Designing a minibinder against GTP cyclohydrolase 1

The target is GTP cyclohydrolase 1 from Actinomycetota, possibly a single domain of it.

Target sequence: MTPIDQPRIEAAVRELLAAVGEDLARPGLEATPRRVAESYAEFFSGVGVDAAQVVRDSVVPAEADQSGELVIVRDIRFRSMCEHHLLPFVGVAHIAYVPGREIVGLGALPRLVDTVASRAQLQERLGEEIAQALSDGAEPTGVLVVLDAAHGCVTTRGPRQSDSSTVTLASRGSLTGPAAREEAMALIGAPHDGRSA

Starting binder: MEVIAKGNKYSFLYALVQDLIDDDKVEDVQLVYEGEVVYQLKKVGGEIETKIKKIPEKDYQHFTLVVIYKDGSATEDPVTFIRLKKR

Modelled complex:
């Protein structure tokens, strides 16, 4: 359950549209404040949510042969809101971790990413908060979070930026070391169908 | 999304299936290899039915993880298993 006040958002959007000079009476805008409020309830659904607890609620004890072996979940799609202009940024998250005593359920990592991303964010902070929540929630030996995202303020402002993206890394524990990071990054970048590029 | 796991046994993959079936919105979870269901947990009458087939061991294996929800929707996610090499 989210404490988001949708009626308040709807009223604020009406004021925003009026302030930018739109005609609120035209039929195309009649439902827009309500639709924006519904969307923002989703976009900010992670505000105030304890991300480490999301992880903690979804761990399973690791078998002895699972501890210490690299696990990667890649191509986790996400949408977040850039705190500078409240424009969206979208991309993919790749998460590598080295299990300690627990493994993280498959659905937990997308939920973790979605939770932290559903806030006013910066890409670097988003990655750091995901890494920290995973570390706190499952106590892995190492964490690497790679975010590759396109920003609305970048992609809509210059023609050369239409194909560009920003890559950020956040790491903890054993995946701060150069050799381990290199291995994880190579696997993250490998082709999906098992064929080498 | 895709899962990539390194190991010598499939216990990690079986643990992923177990975690998914524990979600009360999920009805059926299947691990598919080369077109065949090789591991499955399915809720039937309040119980969980398990099916297992032997998986031949190879250095790189590509599975599909299929989740069927009570509302009839389904998801499919690729899983790549990389067998640890001895030196």
């Amino acid at each position: 359950m989210t404490p988001i006040d949708q009626p308040r958002i709807e009223a604020a959007v009406r004021e925003l549209l009026a302030a930018v000079g739109e005609d609120l009476a035209r039929p195309g805008l009649e439902a827009t404040p309500r639709r924006v409020a519904e969307s923002y309830a989703e976009f900010f659904s992670g505000v105030g949510v304890d991300a480490a607890q999301v992880v903690r609620d979804s761990v399973v004890p690791a078998e002895a042969d699972q501890s210490g072996e690299l696990v990667i979940v890649r191509d986790i799609r996400f949408r977040s809101m850039c705190e500078h202009h409240l424009l969206p940024f979208v991309g993919v998250a790749h998460i590598a971790y080295v299990p300690g005593r627990e493994i993280v359920g498959l659905g937990a990592l997308p939920r973790l990413v979605d939770t932290v991303a559903s806030r006013a964010q910066l890409q670097e902070r988003l990655g750091e908060e995901i890494a920290q929540a995973l570390s706190d929630g499952a106590e892995p030996t190492g964490v690497l979070v790679v975010l590759d995202a396109a920003h609305g303020c970048v992609t809509t402002r210059g023609p050369r930026q239409s194909d560009s993206s920003t890559v950020t890394l956040a790491s903890r524990g054993s995946l701060t070391g150069p050799a381990a990071r290199e291995e994880a990054m190579a696997l993250i970048g490998a082709p999906h169908d098992g064929r080498s590029a | 999304m895709e899962v990539i796991a390194k190991g010598n046994k499939y216990s990690f993959l079986y643990a992923l299936v177990q975690d998914l079936i524990d979600d009360d919105k999920v009805e059926d979870v299947q691990l598919v290899y080369e077109g065949e269901v090789v591991y499955q947990l399915k809720k039937v009458g309040g119980e969980i039915e398990t099916k297992i087939k032997k998986i031949p061991e190879k250095d790189y294996q590509h599975f599909t993880l299929v989740v069927i929800y009570k509302d009839g929707s389904a998801t499919e996610d690729p899983v790549t298993f990389i067998r640890l090499k001895k030196r």

All structures and outcomes here come from a prediction model rather than measurement, and real binding may differ.

Design 1. What does K6->G + D19->M do to the starting binder?

Result: Predicted affinity falls sharply, and the model cannot place the binder reliably. Binder K6, on the first strand, had a backbone hydrogen bond to target L70 and a salt bridge to target E183. D19, on the binder's first helix, lay against target V60 and G105. Either lost charge could matter. The start remains the running best.

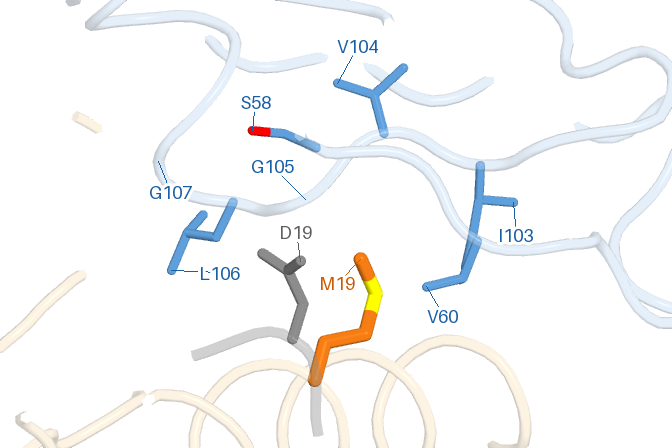
D19->M near target V60 and G105, with the old side chain gray, the new one orange and target residues blue. Only one of the repeated predictions is pictured each time, with dashes for its possible hydrogen bonds; the discussion ignores those that don't recur across predictions.

Design 2. How does the start respond to K9->Q + L20->Q?

Result: This is a much poorer predicted binder. Binder loop residue K9 only grazed target D65, whereas helix residue L20 rested on target L106. The polar Q20 gives up that hydrophobic contact, the binder shifts, and its K6 loses target L70 and E183.

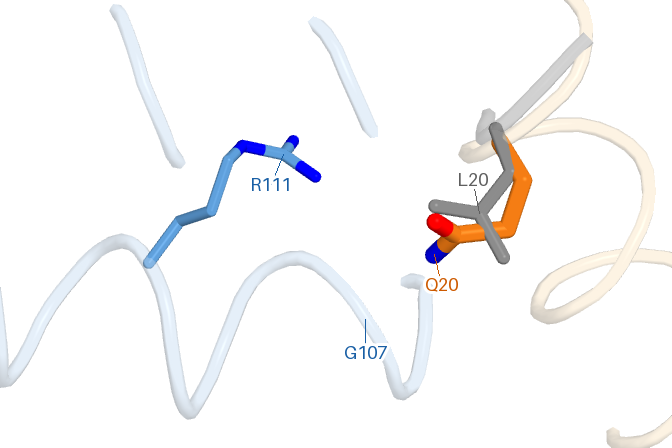
L20->Q near target G107 and R111, with the old binder overlaid on the new pose.

Design 3. What about I4->M + S11->V?

Result: The pair is predicted to be very damaging. On the binder's strand, M4 keeps the contacts with target I72 and R74 and adds L187. On its helix, V11 trades serine's hydrogen bonds with target D65 and Q66 for packing against E63 and I103. The pose moves, again parting binder K6 from target L70 and E183.

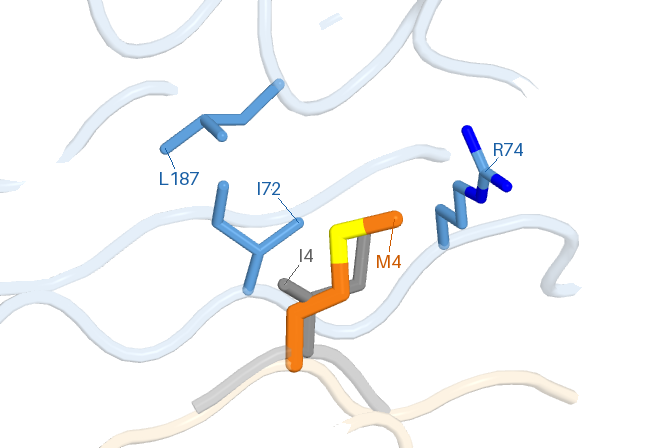
I4->M beside target I72, R74 and L187.

Design 4. How does A5->S + S11->G fare?

Result: Predicted affinity rises, and this becomes the running best. Binder position 5 only brushes target L70 either way. G11 loses the serine's hydrogen bonds, but binder K6 gains a backbone bond to target E69, and binder N8 bonds to the backbone of target D65 and S67. Removing a side chain may let this target loop settle closer, though neither substitution is tested alone.

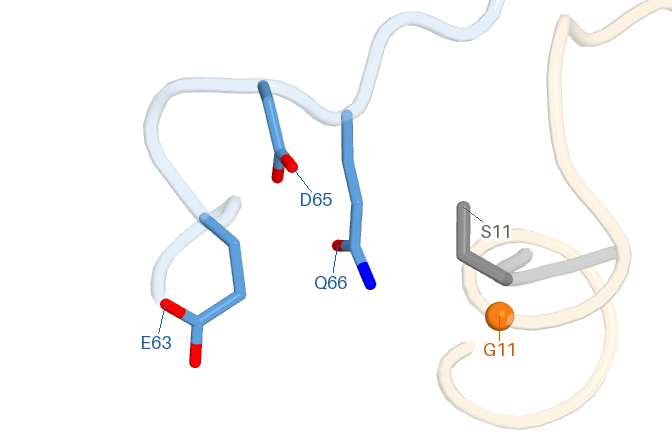
S11->G near target E63, D65 and Q66.

Design 5. Building on design 4, what comes of L16->A + L20->M?

Result: Predicted affinity is far lower. Binder helix residue L16 covered target V71, I103 and L106, while alanine reaches only L106. M20 sits more fully against target L106 and G107 than leucine did, but apparently cannot make up for the uncovered hydrophobic patch.

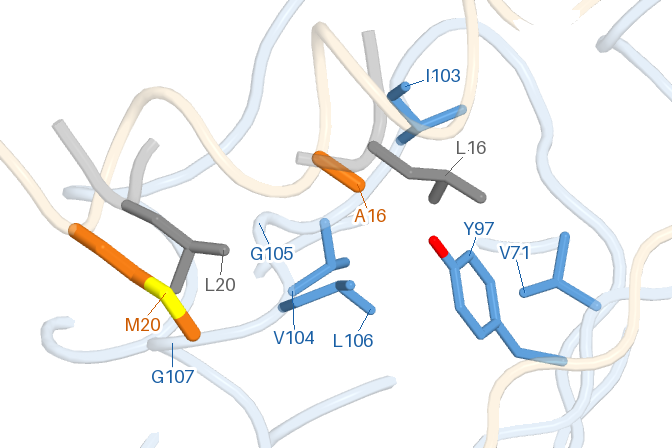
L16->A + L20->M near target V71, I103, L106 and G107.

Design 6. What happens with I4->A + F12->L?

Result: The design is much less likely to bind, by the model, and has no dependable pose. Binder I4 touched target L187, and binder F12 spread across target S67, G68, V71, P99 and I103. Shrinking both may remove too much hydrophobic surface. Design 4 stays the running best.

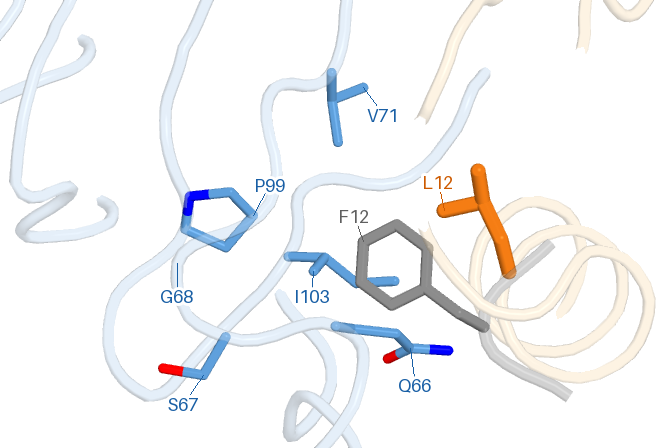
F12->L near target V71, P99 and I103.

Design 7. And L16->G + L65->M?

Result: Predicted affinity drops steeply. M65, on the binder's fifth strand, gains packing against target L106, but G16 has no side chain to cover target V71 and I103. Glycine also tends to destabilize helices. The binder moves, and its K6 loses the backbone bonds to target E69 and L70.

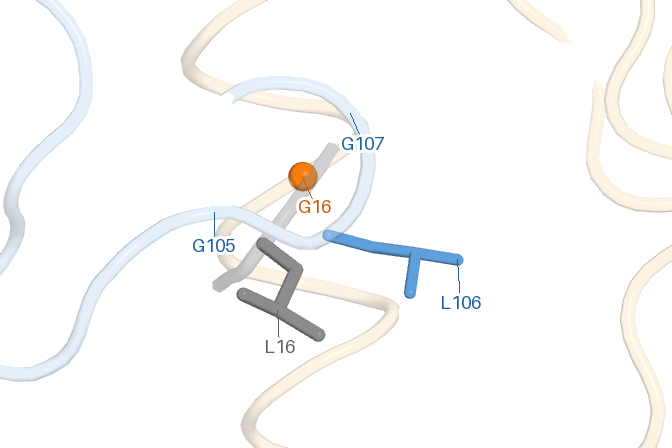
L16->G near target G105, L106 and G107, with the old binder overlaid on the new pose.

Design 8. Where does K9->G + F12->R lead?

Result: It gives a poorer predicted binder. G9 loses the salt bridge that binder K9 makes with target D65 in the running best. R12 hydrogen-bonds to the backbone of target Q66 and E69 but leaves V71 and P99, suggesting that polar bonds repay only part of the ring's packing.

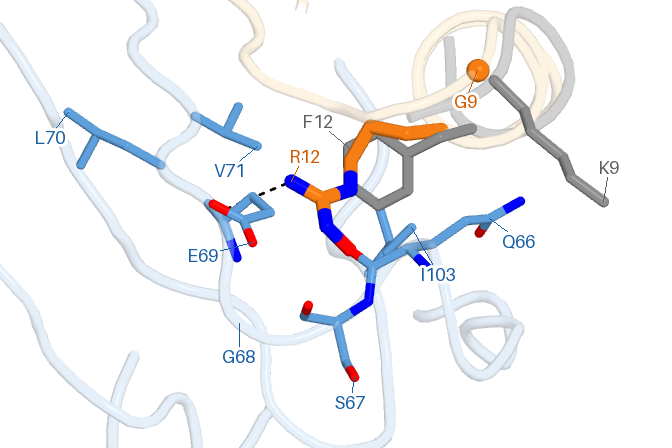
F12->R + K9->G near target Q66, E69, V71 and I103.

Design 9. What is the effect of I4->T + G7->R?

Result: Predicted affinity is much lower, with no trustworthy placement. Threonine puts a smaller, polar side chain where binder I4 met target L187. Arginine adds bulk where binder G7, on the same strand, skimmed target S67 and G68. Either could disturb the pairing of binder and target strands.

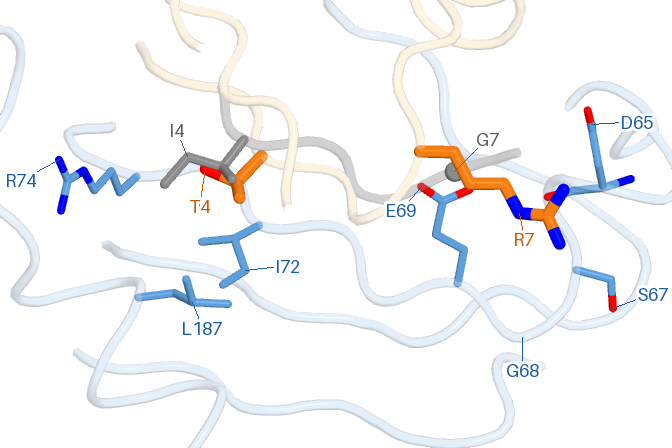
I4->T + G7->R near target S67, G68, I72 and L187.

Design 10. How does the running best take I4->G + L20->T?

Result: The change is predicted to be severely damaging, and the pose becomes uncertain. Binder L20 had little contact with target L106 and G107, so losing binder I4's packing on target L187 is the more obvious explanation. Still, glycine suits strands poorly and threonine suits helices poorly, so both may contribute.

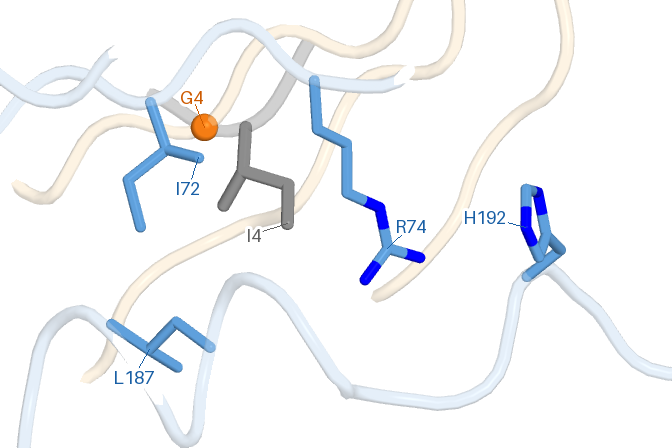
I4->G near target I72, R74 and L187.

Design 11. What follows from M1->R + D19->L?

Result: Predicted affinity falls a long way. R1, at the binder's tip, keeps target V73 and adds L106 and P110. Binder D19 hydrogen-bonded to the backbone of target L106, G107 and A108, at the start of a helix, where aspartate is a natural cap. Leucine lies against target V59, V60 and G105 but cannot form those bonds, which plausibly explains the loss.

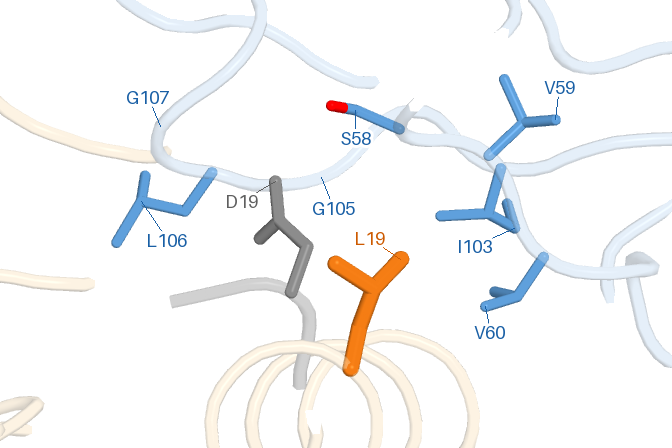
D19->L near target V59, V60, G105 and L106.

Design 12. What does I4->L + F12->R give?

Result: It is less likely to bind than design 4, by the model. Binder L4 keeps the backbone bond to target I72 and packs against I72 and R74 instead of L187. Binder R12 again bonds to the backbone of target Q66 and E69 and loses P99. Arginine is shared with design 8, making it a suspect in both.

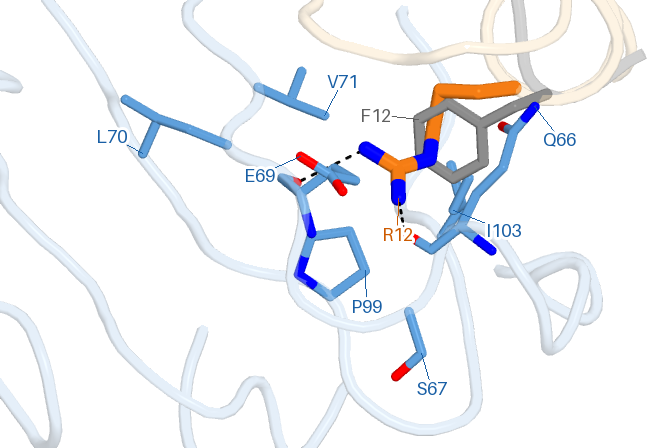
F12->R near target Q66, E69, V71 and P99.

Design 13. How about K6->E + D19->M?

Result: This is a far poorer predicted binder, with no settled pose. Glutamate puts a negative charge where binder K6 paired with target E183, and methionine cannot cap the target helix as binder D19 did. Design 1 also carried M19, so the two effects remain entangled.

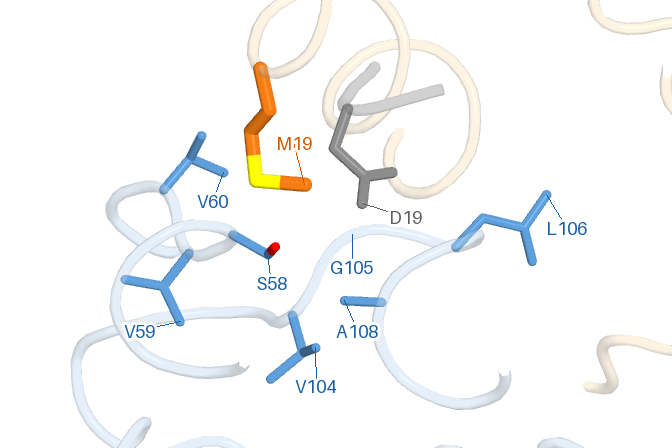
D19->M near target V60, G105, L106 and A108.

Design 14. What does E2->P + V3->A do?

Result: Predicted affinity plunges, and the model finds no convincing arrangement. Binder E2 made a backbone bond and a salt bridge with target R74, plus a hydrogen bond to H192. Proline lacks the backbone NH used in strand pairing, and alanine shortens binder V3, which touched target L106.

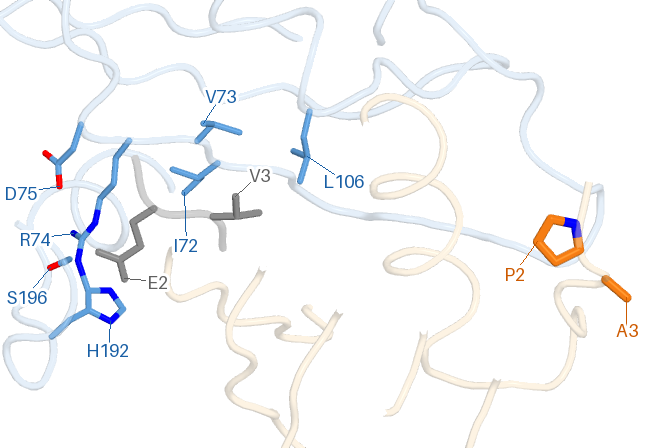
E2->P + V3->A near target R74, L106 and H192, with the variant overlaid on the earlier design's pose.

Design 15. What comes of E2->S + L84->R?

Result: The pair is predicted to be advantageous and replaces design 4 as the running best. Binder S2 keeps the backbone bond to target R74 and trades the salt bridge for a hydrogen bond, removing a negative charge near target D75. R84, in a binder loop, adds a salt bridge to target E69, which leucine merely touched. Either may help, even though binder N8 loses its bonds to target D65 and S67.

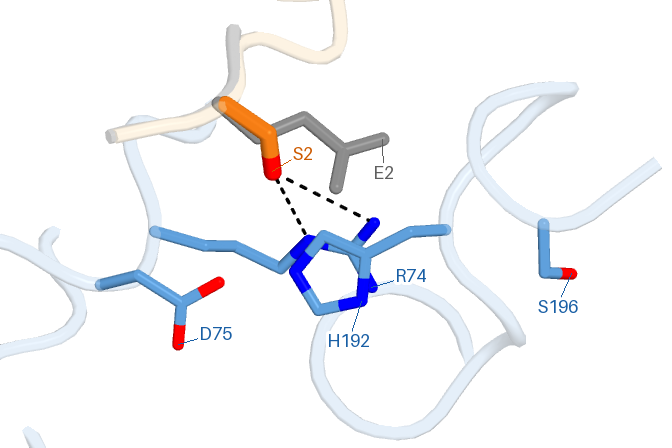
E2->S near target R74, D75 and H192.

Design 16. Starting from design 15, how does S5->A + G7->S fare?

Result: Predicted affinity is higher, making this the running best. Restoring the binder's original A5 leaves its faint contact with target L70 unchanged. Binder S7 hydrogen-bonds to and packs against target E69, which glycine scarcely reached, and binder K6 regains packing on target L70. The serine looks the likelier cause, but it is not isolated.

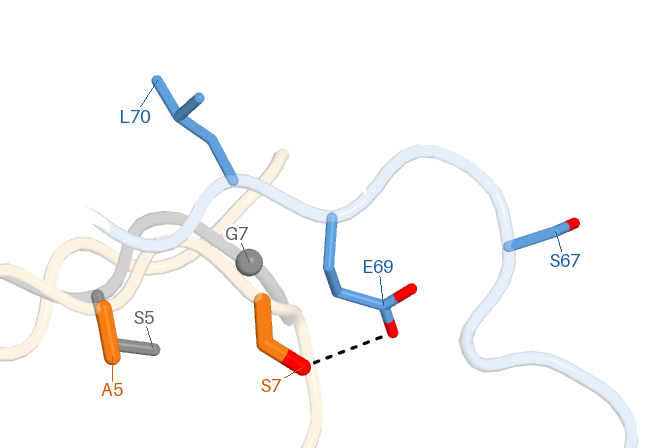
G7->S + S5->A near target S67, E69 and L70.

Design 17. What happens with F12->M + D19->Q?

Result: The pair is predicted to be tolerated, with about the same affinity, and design 16 stays the running best. Binder M12 retains target E69, V71 and I103 but loses P99. Binder Q19 gives up the helix cap, instead bonding to the backbone of target V59 and lying against S58 and V60. Another polar anchor can apparently stand in.

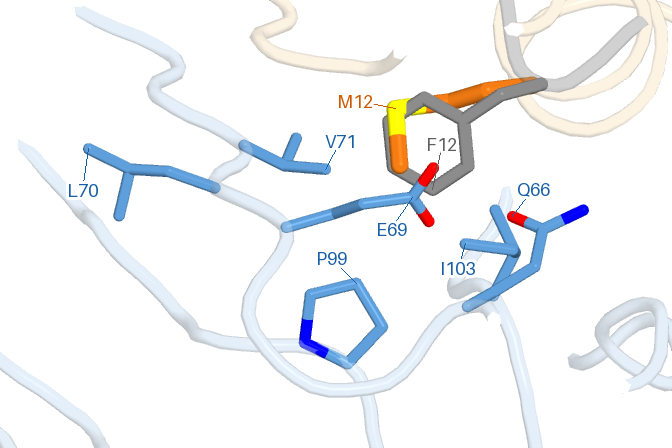
F12->M near target E69, V71, P99 and I103.

The overall best is design 16, a far better predicted binder than the start, with a confidently modelled interface. It carries E2->S + G7->S + S11->G + L84->R.

Final binder: MSVIAKSNKYGFLYALVQDLIDDDKVEDVQLVYEGEVVYQLKKVGGEIETKIKKIPEKDYQHFTLVVIYKDGSATEDPVTFIRRKKR

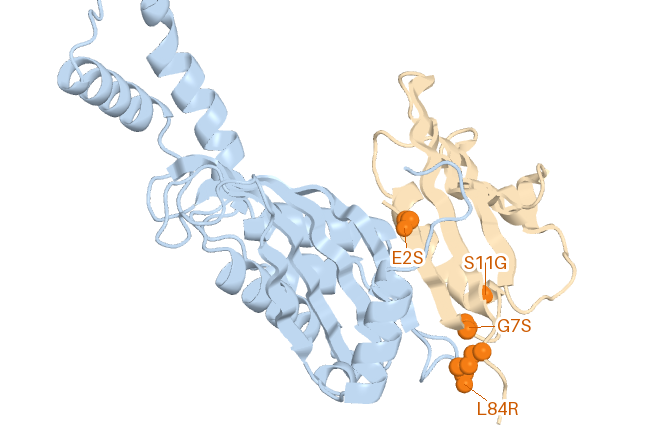
The final complex, target pale blue and binder pale orange, with side chains that differ from the start as orange spheres.

What does this target want? Since substitutions always came in pairs, each preference is an inference. The predictions favor a binder strand whose positions 2, 4 and 6 pair through the backbone with target R74, I72 and L70. Its preferred side chains are serine at 2, isoleucine at 4 against target L187, and lysine at 6 facing target E183. Serine at binder position 7 and arginine at 84 suit target E69.

On the binder's helix, the predictions favor phenylalanine or methionine at 12 and leucine at 16, covering target V71, I103 and L106. Position 19 appears to need a polar side chain that bonds to target backbone, such as aspartate or glutamine. Glycine at 11 and leucine at 20 are best kept.

The predictions argue against proline at binder position 2, small residues at 4 or 16, losing the positive charge at 6, arginine at 7 or 12, and hydrophobic residues at 19.